# A helical minibinder against a Winogradskyella lipocalin-like protein

The target, a lipocalin-like domain-containing protein from Winogradskyella: MKKVFFITIIVSLLNSCSSSDENPDMIIGQWQMIERYESDLSVDVGCSQYYYTEFKSNNELLGGYIDSNNTPAECSSIFDLSLWRRSGGDYEIYSSPNDVQSIAYFQGDNLVIEPTSANYRWVYQRL

The starting binder, 79 residues long: SEYVELAKRTKEIMEEIAAALKAQGMLTEEEEKRLNEIIKKVDDVIKEAQGNMLDKLSKEVKKLRKEFNKLLVKVQKRN

The two are predicted to dock like this:
């Protein structure tokens, strides 16, 4: 398996983002899932701990399995691209008008993301 | 519009992934054709987008991205 292949793809994408405003929103950066909850019950993070998650200063949220050196082969090769915005004291994640997919907020230094469609809660630490 | 830009960025990522897979010899002829067909459909939807059709644009691009990802999984499992 050519795991280096996915790293090469994402590196090219990382280098394309330089035109954003310099005001550092705390959500900007790379994040790793460390806890997952379904209906308030802790569940195994599984493959999600290897899923690349980056909030970019141009308001893009990029996701995917991109670090093939550290990603188990059973974790699916996928990518996602969404948008994020501030909403009051929290954040909204969306990809279409009038349809917020998730909300995000901080608990201490950790980022928490909750999809709007289910009682799930994902907890991330900054990388 | 940010949704048009999101769709364009999605297409760019698809193009880079497809090109990298092809360069590494990981695609069958049929898979290359199918990936290129999906990318072309995304491009067509972007070109047809109008301001008041942004929900349609976003839904179609999301659908096509999901189809693209299904092919990535198939390629991964074979290689």

The binder meets the target with helices 1 and 3. Helix 1 runs from the target's Y94 and S95–P97 loop, across strand residues L81–L83 and E60, to F79 and the target's N-terminal helix. Helix 3 follows the target from P97 past D80 to the S76–F79 loop.

All structures and binding effects described here come from computational prediction, not from experiments. Each round mutates the parent sequence, meaning the best binder so far.

## The target's strands and the S95–P97 loop

Round 1 makes S58D in helix 3, where the serine hydrogen-bonds to the backbone of target S95 and touches S96. Predicted affinity is essentially unchanged, and the parent sequence stays. The aspartate also hydrogen-bonds to S95 and touches S96, so one small polar group seems able to stand in for another.

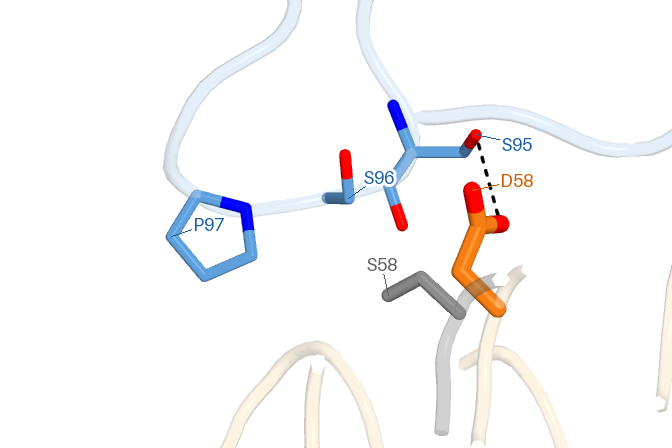
S58D beside target S95, S96 and P97, with the old side chain gray, the new one orange and target residues blue. These views use one predicted model apiece and draw its polar contacts as dashes; the text goes by what most predictions agree on, which may be fewer bonds.

In round 2, L6P replaces a helix 1 leucine that rests on target L81, S82, L83 and S95. Predicted affinity is far lower, and the model cannot place the binder reliably. Proline lacks both leucine's reach and the amide hydrogen needed within a helix, so packing and fold may both suffer.

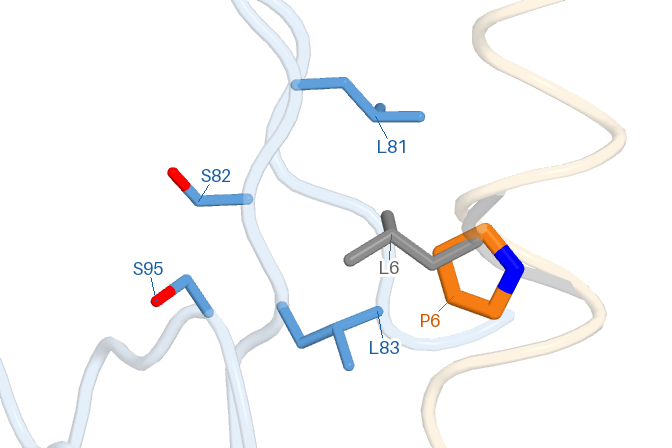
L6P with target L81, S82, L83 and S95.

Round 3 tests R9Y, also in helix 1, where the arginine forms a salt bridge with target E60. The mutant has lower predicted affinity. Tyrosine touches target E60 and L81 but makes no salt bridge, and its ring is apparently a poor substitute for arginine's guanidinium group beside a carboxylate.

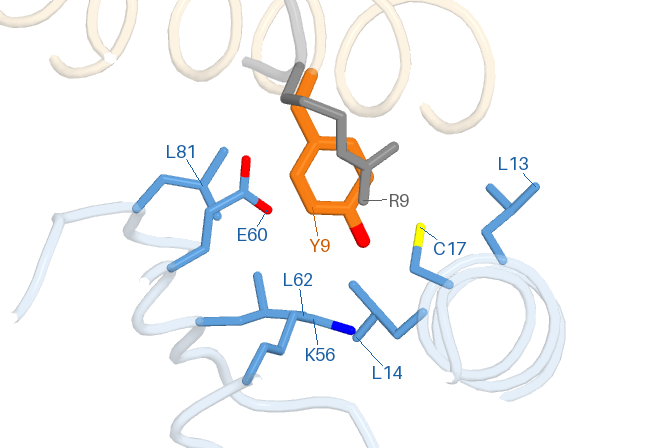
R9Y among target residues including K56, E60, L62 and L81.

Round 4 combines Y3H and E16M in helix 1. The tyrosine covers target L83, Y94 and S95–P97, while the glutamate touches target L13. Predicted affinity is much lower, with no trustworthy arrangement of the complex. The smaller, more polar histidine may cover that surface poorly, but the two mutations cannot be separated.

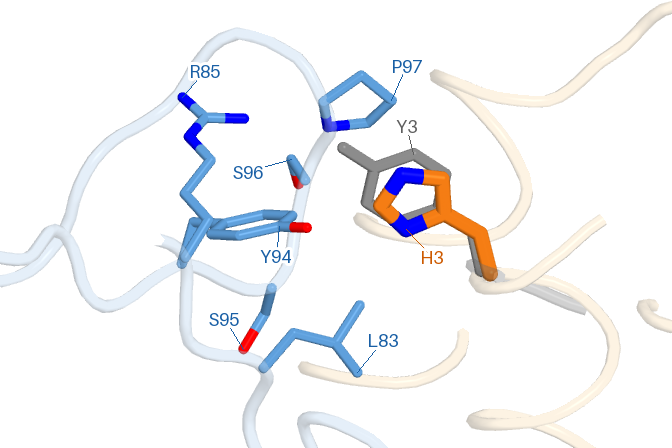
Y3H with target L83, R85 and Y94–P97.

## Along helix 1

Round 5 makes L21V at a position with no consistent target contact. Predicted affinity stays about level, and the mutation is not kept. Valine makes no lasting contact either, which probably explains the indifference.

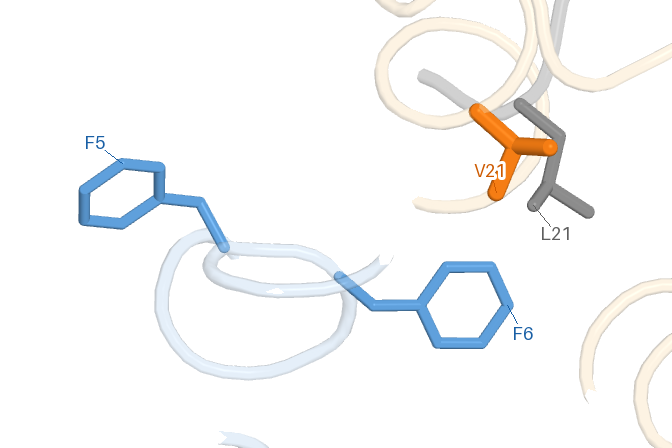
L21V near target F5 and F6.

Round 6 pairs L6Q, at the leucine lying on target L81–L83 and S95, with N79D at the binder's C-terminus, which has no regular partner. The pair gives far lower predicted affinity and an uncertain binding position. L6Q is the likelier cause, since it puts a polar amide against two target leucines, although it is not tested alone.

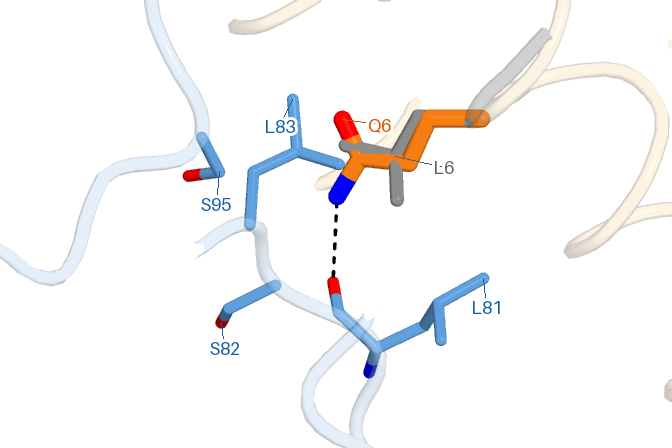
L6Q against target L81, S82, L83 and S95.

Round 7 joins Y3L to L21V, replacing the ring that spans target L83 and Y94–P97 along with the leucine that lacks a steady partner. Predicted affinity is lower. Binder L3 reaches only target S96 and P97, while binder V21 now touches target F5. Because L21V alone makes little difference, the lost contact with L83, Y94 and S95 is the probable cause.

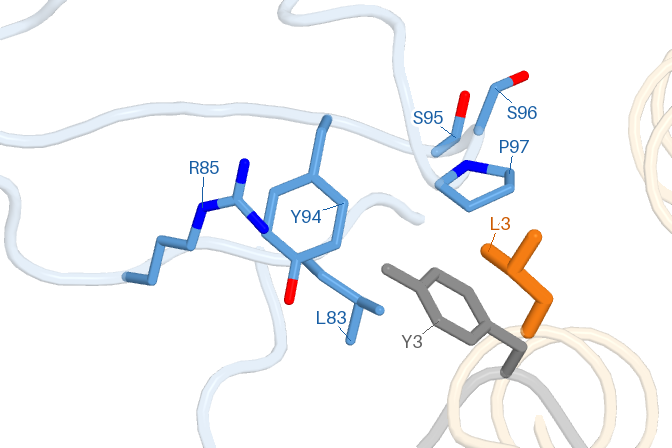
Y3L with target L83, R85 and Y94–P97.

In round 8, Y3Q alone replaces that same broadly contacting tyrosine. Here too, predicted affinity is lower. Glutamine, like leucine, retains only target S96 and P97. A polar and a nonpolar replacement lose the same contacts, suggesting that the size and flat shape of the ring matter.

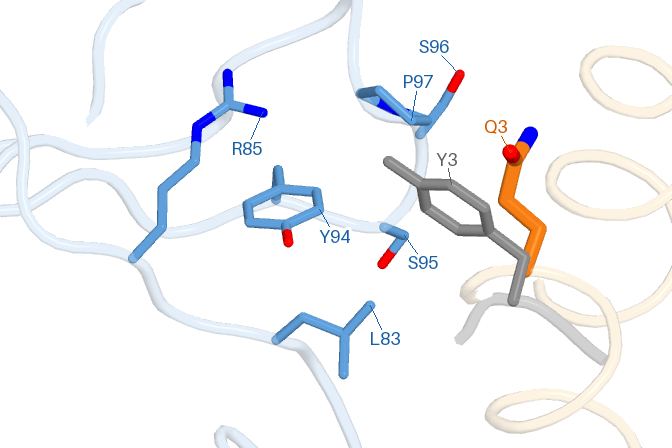
Y3Q facing target L83, R85 and Y94–P97.

Round 9 introduces E2S and T10S. Binder E2 lies against target L83 and Y94 and hydrogen-bonds to the latter, while binder T10 touches target F79. Predicted affinity is far lower, and no dependable complex emerges. Both serines plausibly remove contact surface, in shares that remain unknown.

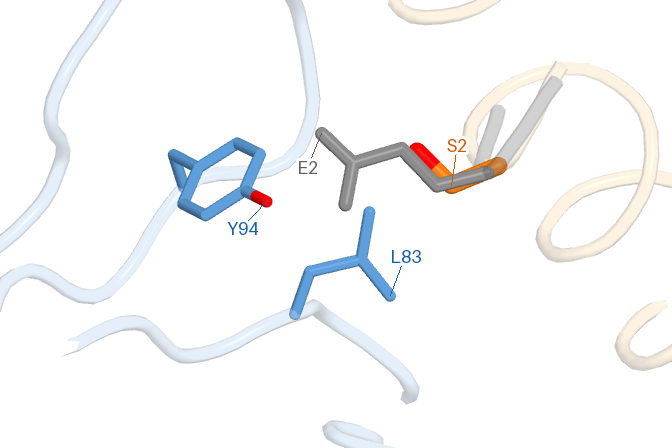
E2S beside target L83 and Y94.

Round 10 makes R9K at the arginine paired with target E60. The result is lower predicted affinity. Lysine keeps the salt bridge and also touches target L81, so the contacts do not explain the loss. Positive charge alone seems insufficient; arginine's broader hydrogen-bonding group may fit better.

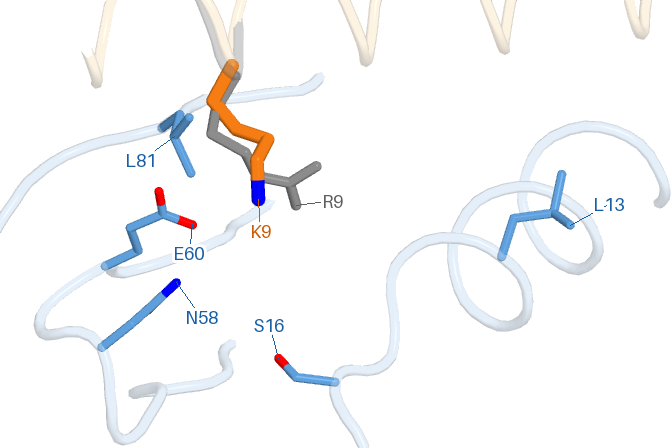
R9K among target residues including L13, E60 and L81.

## The end of helix 3 and the S76–F79 loop

Round 11 tests Q76R. The glutamine touches target S76 and S77 and hydrogen-bonds to S77 and the backbone of A73, C75 and S77. Predicted affinity hardly moves, so the parent sequence is retained. Arginine instead touches target F6 and bonds to the backbone of T71, P72 and C75, apparently trading one polar network for a comparable one.

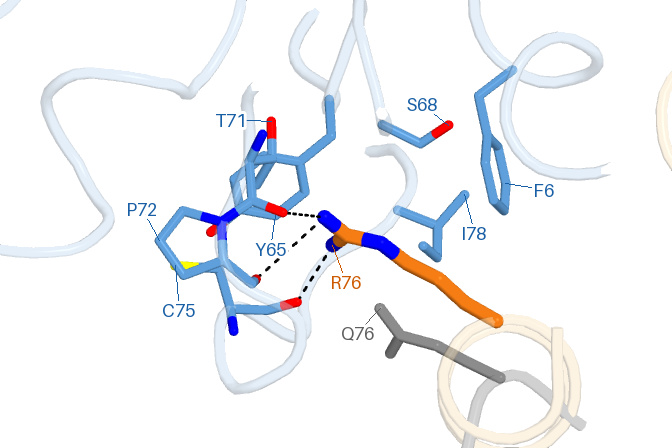
Q76R with target residues including F6, T71, P72 and C75.

In round 12, L72W replaces a helix 3 leucine that touches only target S77. Predicted affinity is higher, and this becomes the parent sequence. Tryptophan keeps that contact and adds target F6, I78 and F79. Its large indole probably buries nonpolar surface beyond leucine's reach, linking the target's loop to its N-terminal helix.

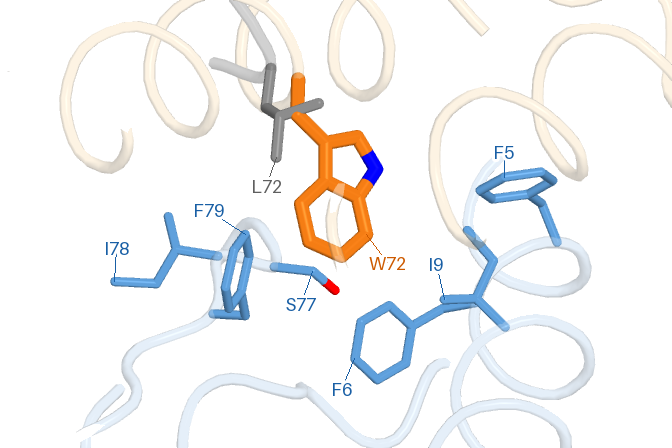
L72W with target F5, F6, I9, S77, I78 and F79.

## The first turns of helix 1

Round 13 combines Y3F and R9Q. In the current parent sequence, the tyrosine contacts target Y94–P97 and the arginine bridges to target E60. Predicted affinity is much lower, and the binder's placement becomes unreliable. One mutation removes a hydroxyl and the other a charge; the earlier sensitivity of position 9 casts suspicion on R9Q.

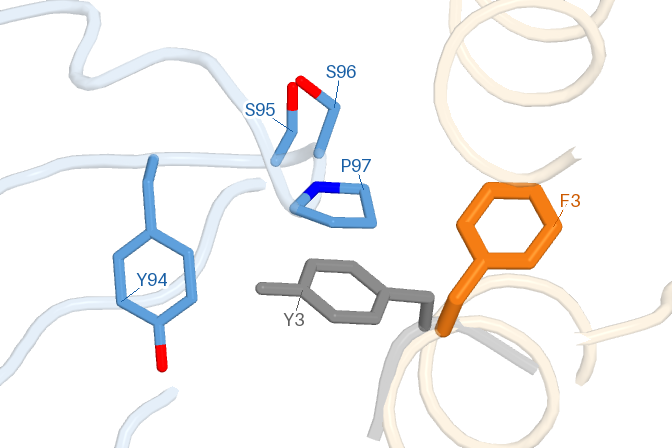
Y3F near target Y94–P97, with the variant laid onto the earlier design's pose.

Round 14 pairs Y3F, at the same ring over target Y94–P97, with K56E, a helix 3 position without steady target contact. This pair has higher predicted affinity, and both mutations enter the parent sequence. Phenylalanine covers target Y94–P97 and also L83, while binder E56 remains without a partner. The more hydrophobic ring may help, as may the altered charge, and neither is isolated. The hydroxyl appears dispensable, which further implicates R9Q in the previous round.

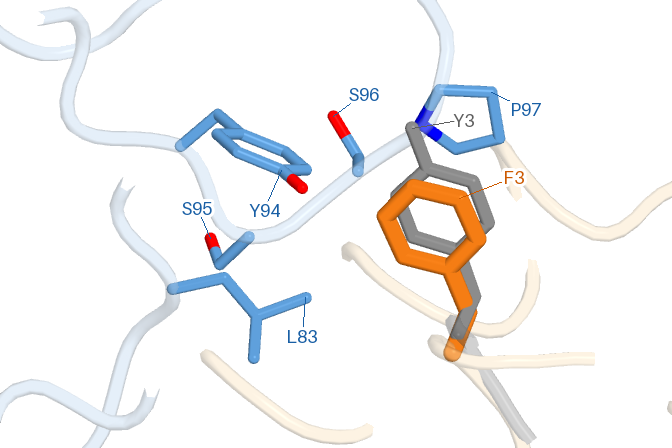
Y3F with target L83 and Y94–P97.

## Around F79 and the target's N-terminal helix

Round 15 makes N69A in helix 3, where the asparagine touches target I78 and hydrogen-bonds to the backbone of F79. Predicted affinity is far lower, and the model finds no convincing way to dock the binder. Alanine's methyl group cannot make that bond, which probably helps hold the target loop against the binder.

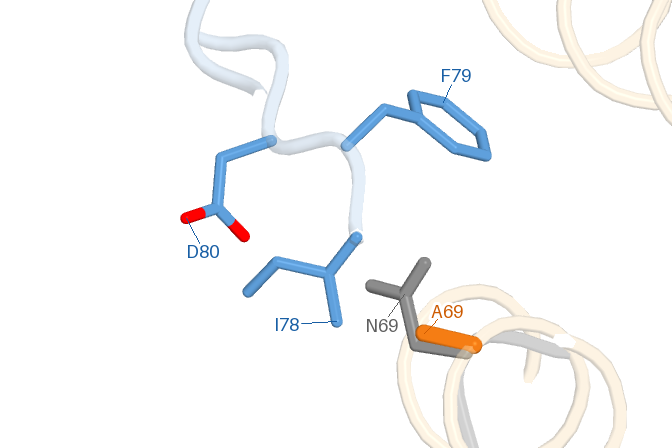
N69A near target I78, F79 and D80, with the variant laid onto the earlier design's pose.

Round 16 brings A19E, Q24E and M26L to the end of helix 1 and the following loop. Binder A19 has no regular partner, Q24 touches target F5, and M26 grazes target F6. Predicted affinity is about the same, and the mutations are left behind. None of the new residues holds a contact, suggesting that this edge contributes little.

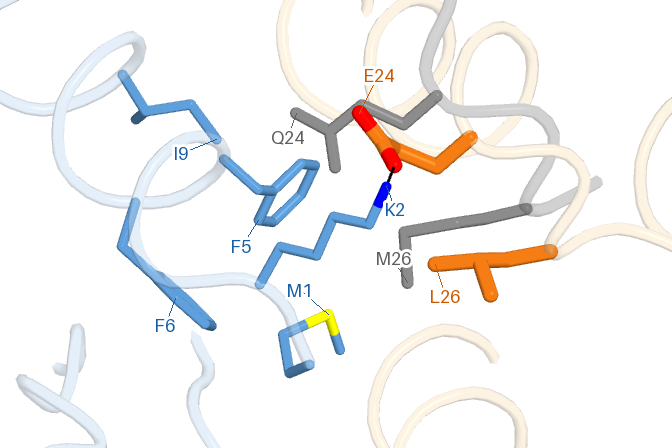
Q24E and M26L near target residues including K2, F5 and F6.

Round 17 tests I17R, replacing a helix 1 isoleucine that rests on target F79. The mutant's predicted affinity is far lower. Arginine still touches F79 and adds a hydrogen bond to the backbone of target S77, but binder R65 loses its bond to the F79 backbone and binder W72 its packing against S77. Crowding a long, charged side chain into this hydrophobic cluster likely costs more than the new bond returns.

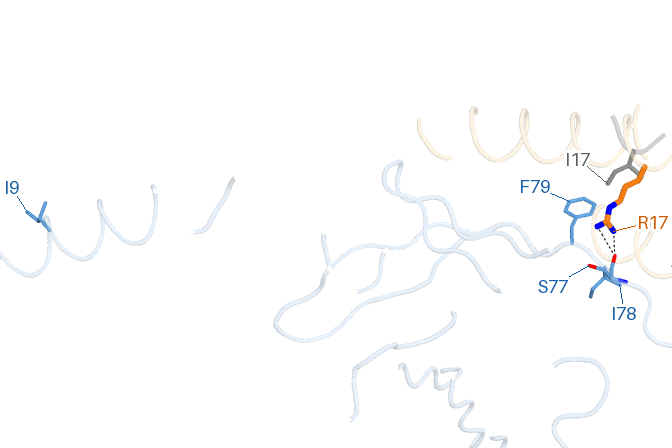
I17R with target I9, S77, I78 and F79.

Round 18 makes T10I, L54D and R65M. Binder T10 touches target F79, and loop residue L54 only brushes target P97. Binder R65, in helix 3, lies along target F79 and D80, bonding to the F79 backbone and forming a salt bridge with D80. Predicted affinity is far higher, and all three mutations join the parent sequence.

Isoleucine contacts both target F79 and L81, plausibly filling out the hydrophobic cluster, while binder D54 stays marginal. Methionine retains contact with F79 and D80 without the polar bonds. Binder K62 now pairs with target D80 and bonds to the L81 backbone, and binder D55 exchanges its contact with target P97 for a hydrogen bond to N98. This round alone cannot apportion the gain.

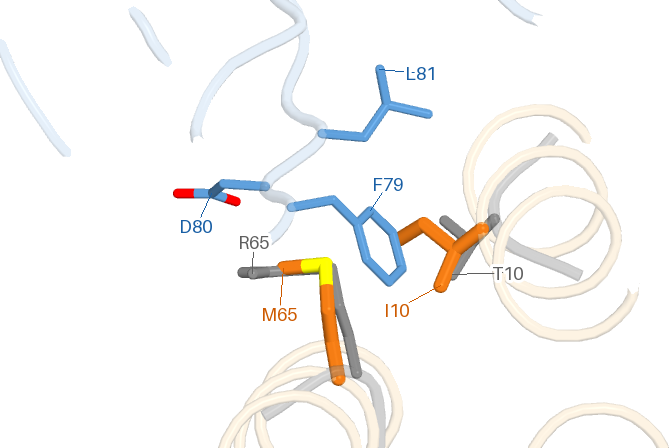
R65M and T10I with target F79, D80 and L81.

Round 19 applies M65R, restoring arginine where methionine lies against target F79 and D80. Predicted affinity shows no clear change, and the parent sequence keeps methionine. Arginine recovers its backbone bond and salt bridge, while binder K62 loses its links to target D80, L81 and S82. The two arrangements seem equivalent, so the preceding gain probably comes from T10I, L54D or both, with the contacts pointing toward T10I.

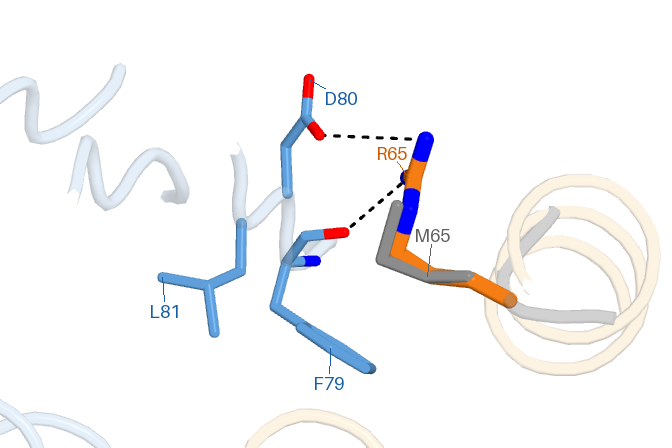
M65R beside target F79, D80 and L81.

## The assembled interface

The best design comes from round 18 and carries Y3F, T10I, L54D, K56E, R65M and L72W. Its predicted affinity is far higher than that of the starting binder, and its interface is modelled with confidence.

Its sequence: SEFVELAKRIKEIMEEIAAALKAQGMLTEEEEKRLNEIIKKVDDVIKEAQGNMDDELSKEVKKLMKEFNKLWVKVQKRN

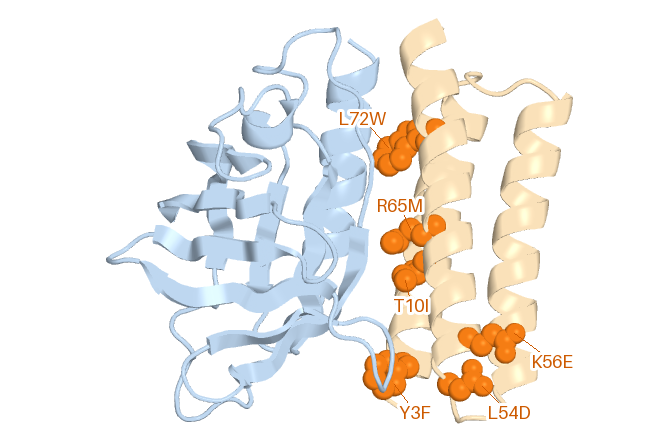
The final complex, with the target pale blue, the binder pale orange and side chains that differ from the start shown as orange spheres.

## What the target asks of a binder

The predictions favor a hydrophobic enclosure around target F79, formed by binder I10, I13, M14, I17, M65, F68 and W72, though not all of these are tested. Position 72 suits a large aromatic that also reaches target F6 and I78, and position 10 appears to suit a branched nonpolar side chain. A second patch, around target L81, L83 and Y94–P97, favors leucine at binder position 6 and a six-membered aromatic ring at position 3.

Among polar contacts, the predictions favor arginine at binder position 9 facing target E60, and asparagine at position 69 bonding to the F79 backbone. Target D80 can pair with either binder K62 or R65. Binder positions 58 and 76 accept the polar alternatives tried, and positions 19, 21, 24 and 26 appear permissive.

The changes to avoid, by these predictions, are proline and probably polar residues at binder position 6, nonaromatic side chains at 3, arginine at 17, alanine at 69 and shortening 2 and 10 together. Even lysine, which preserves the salt bridge, is a less favorable choice than arginine at position 9.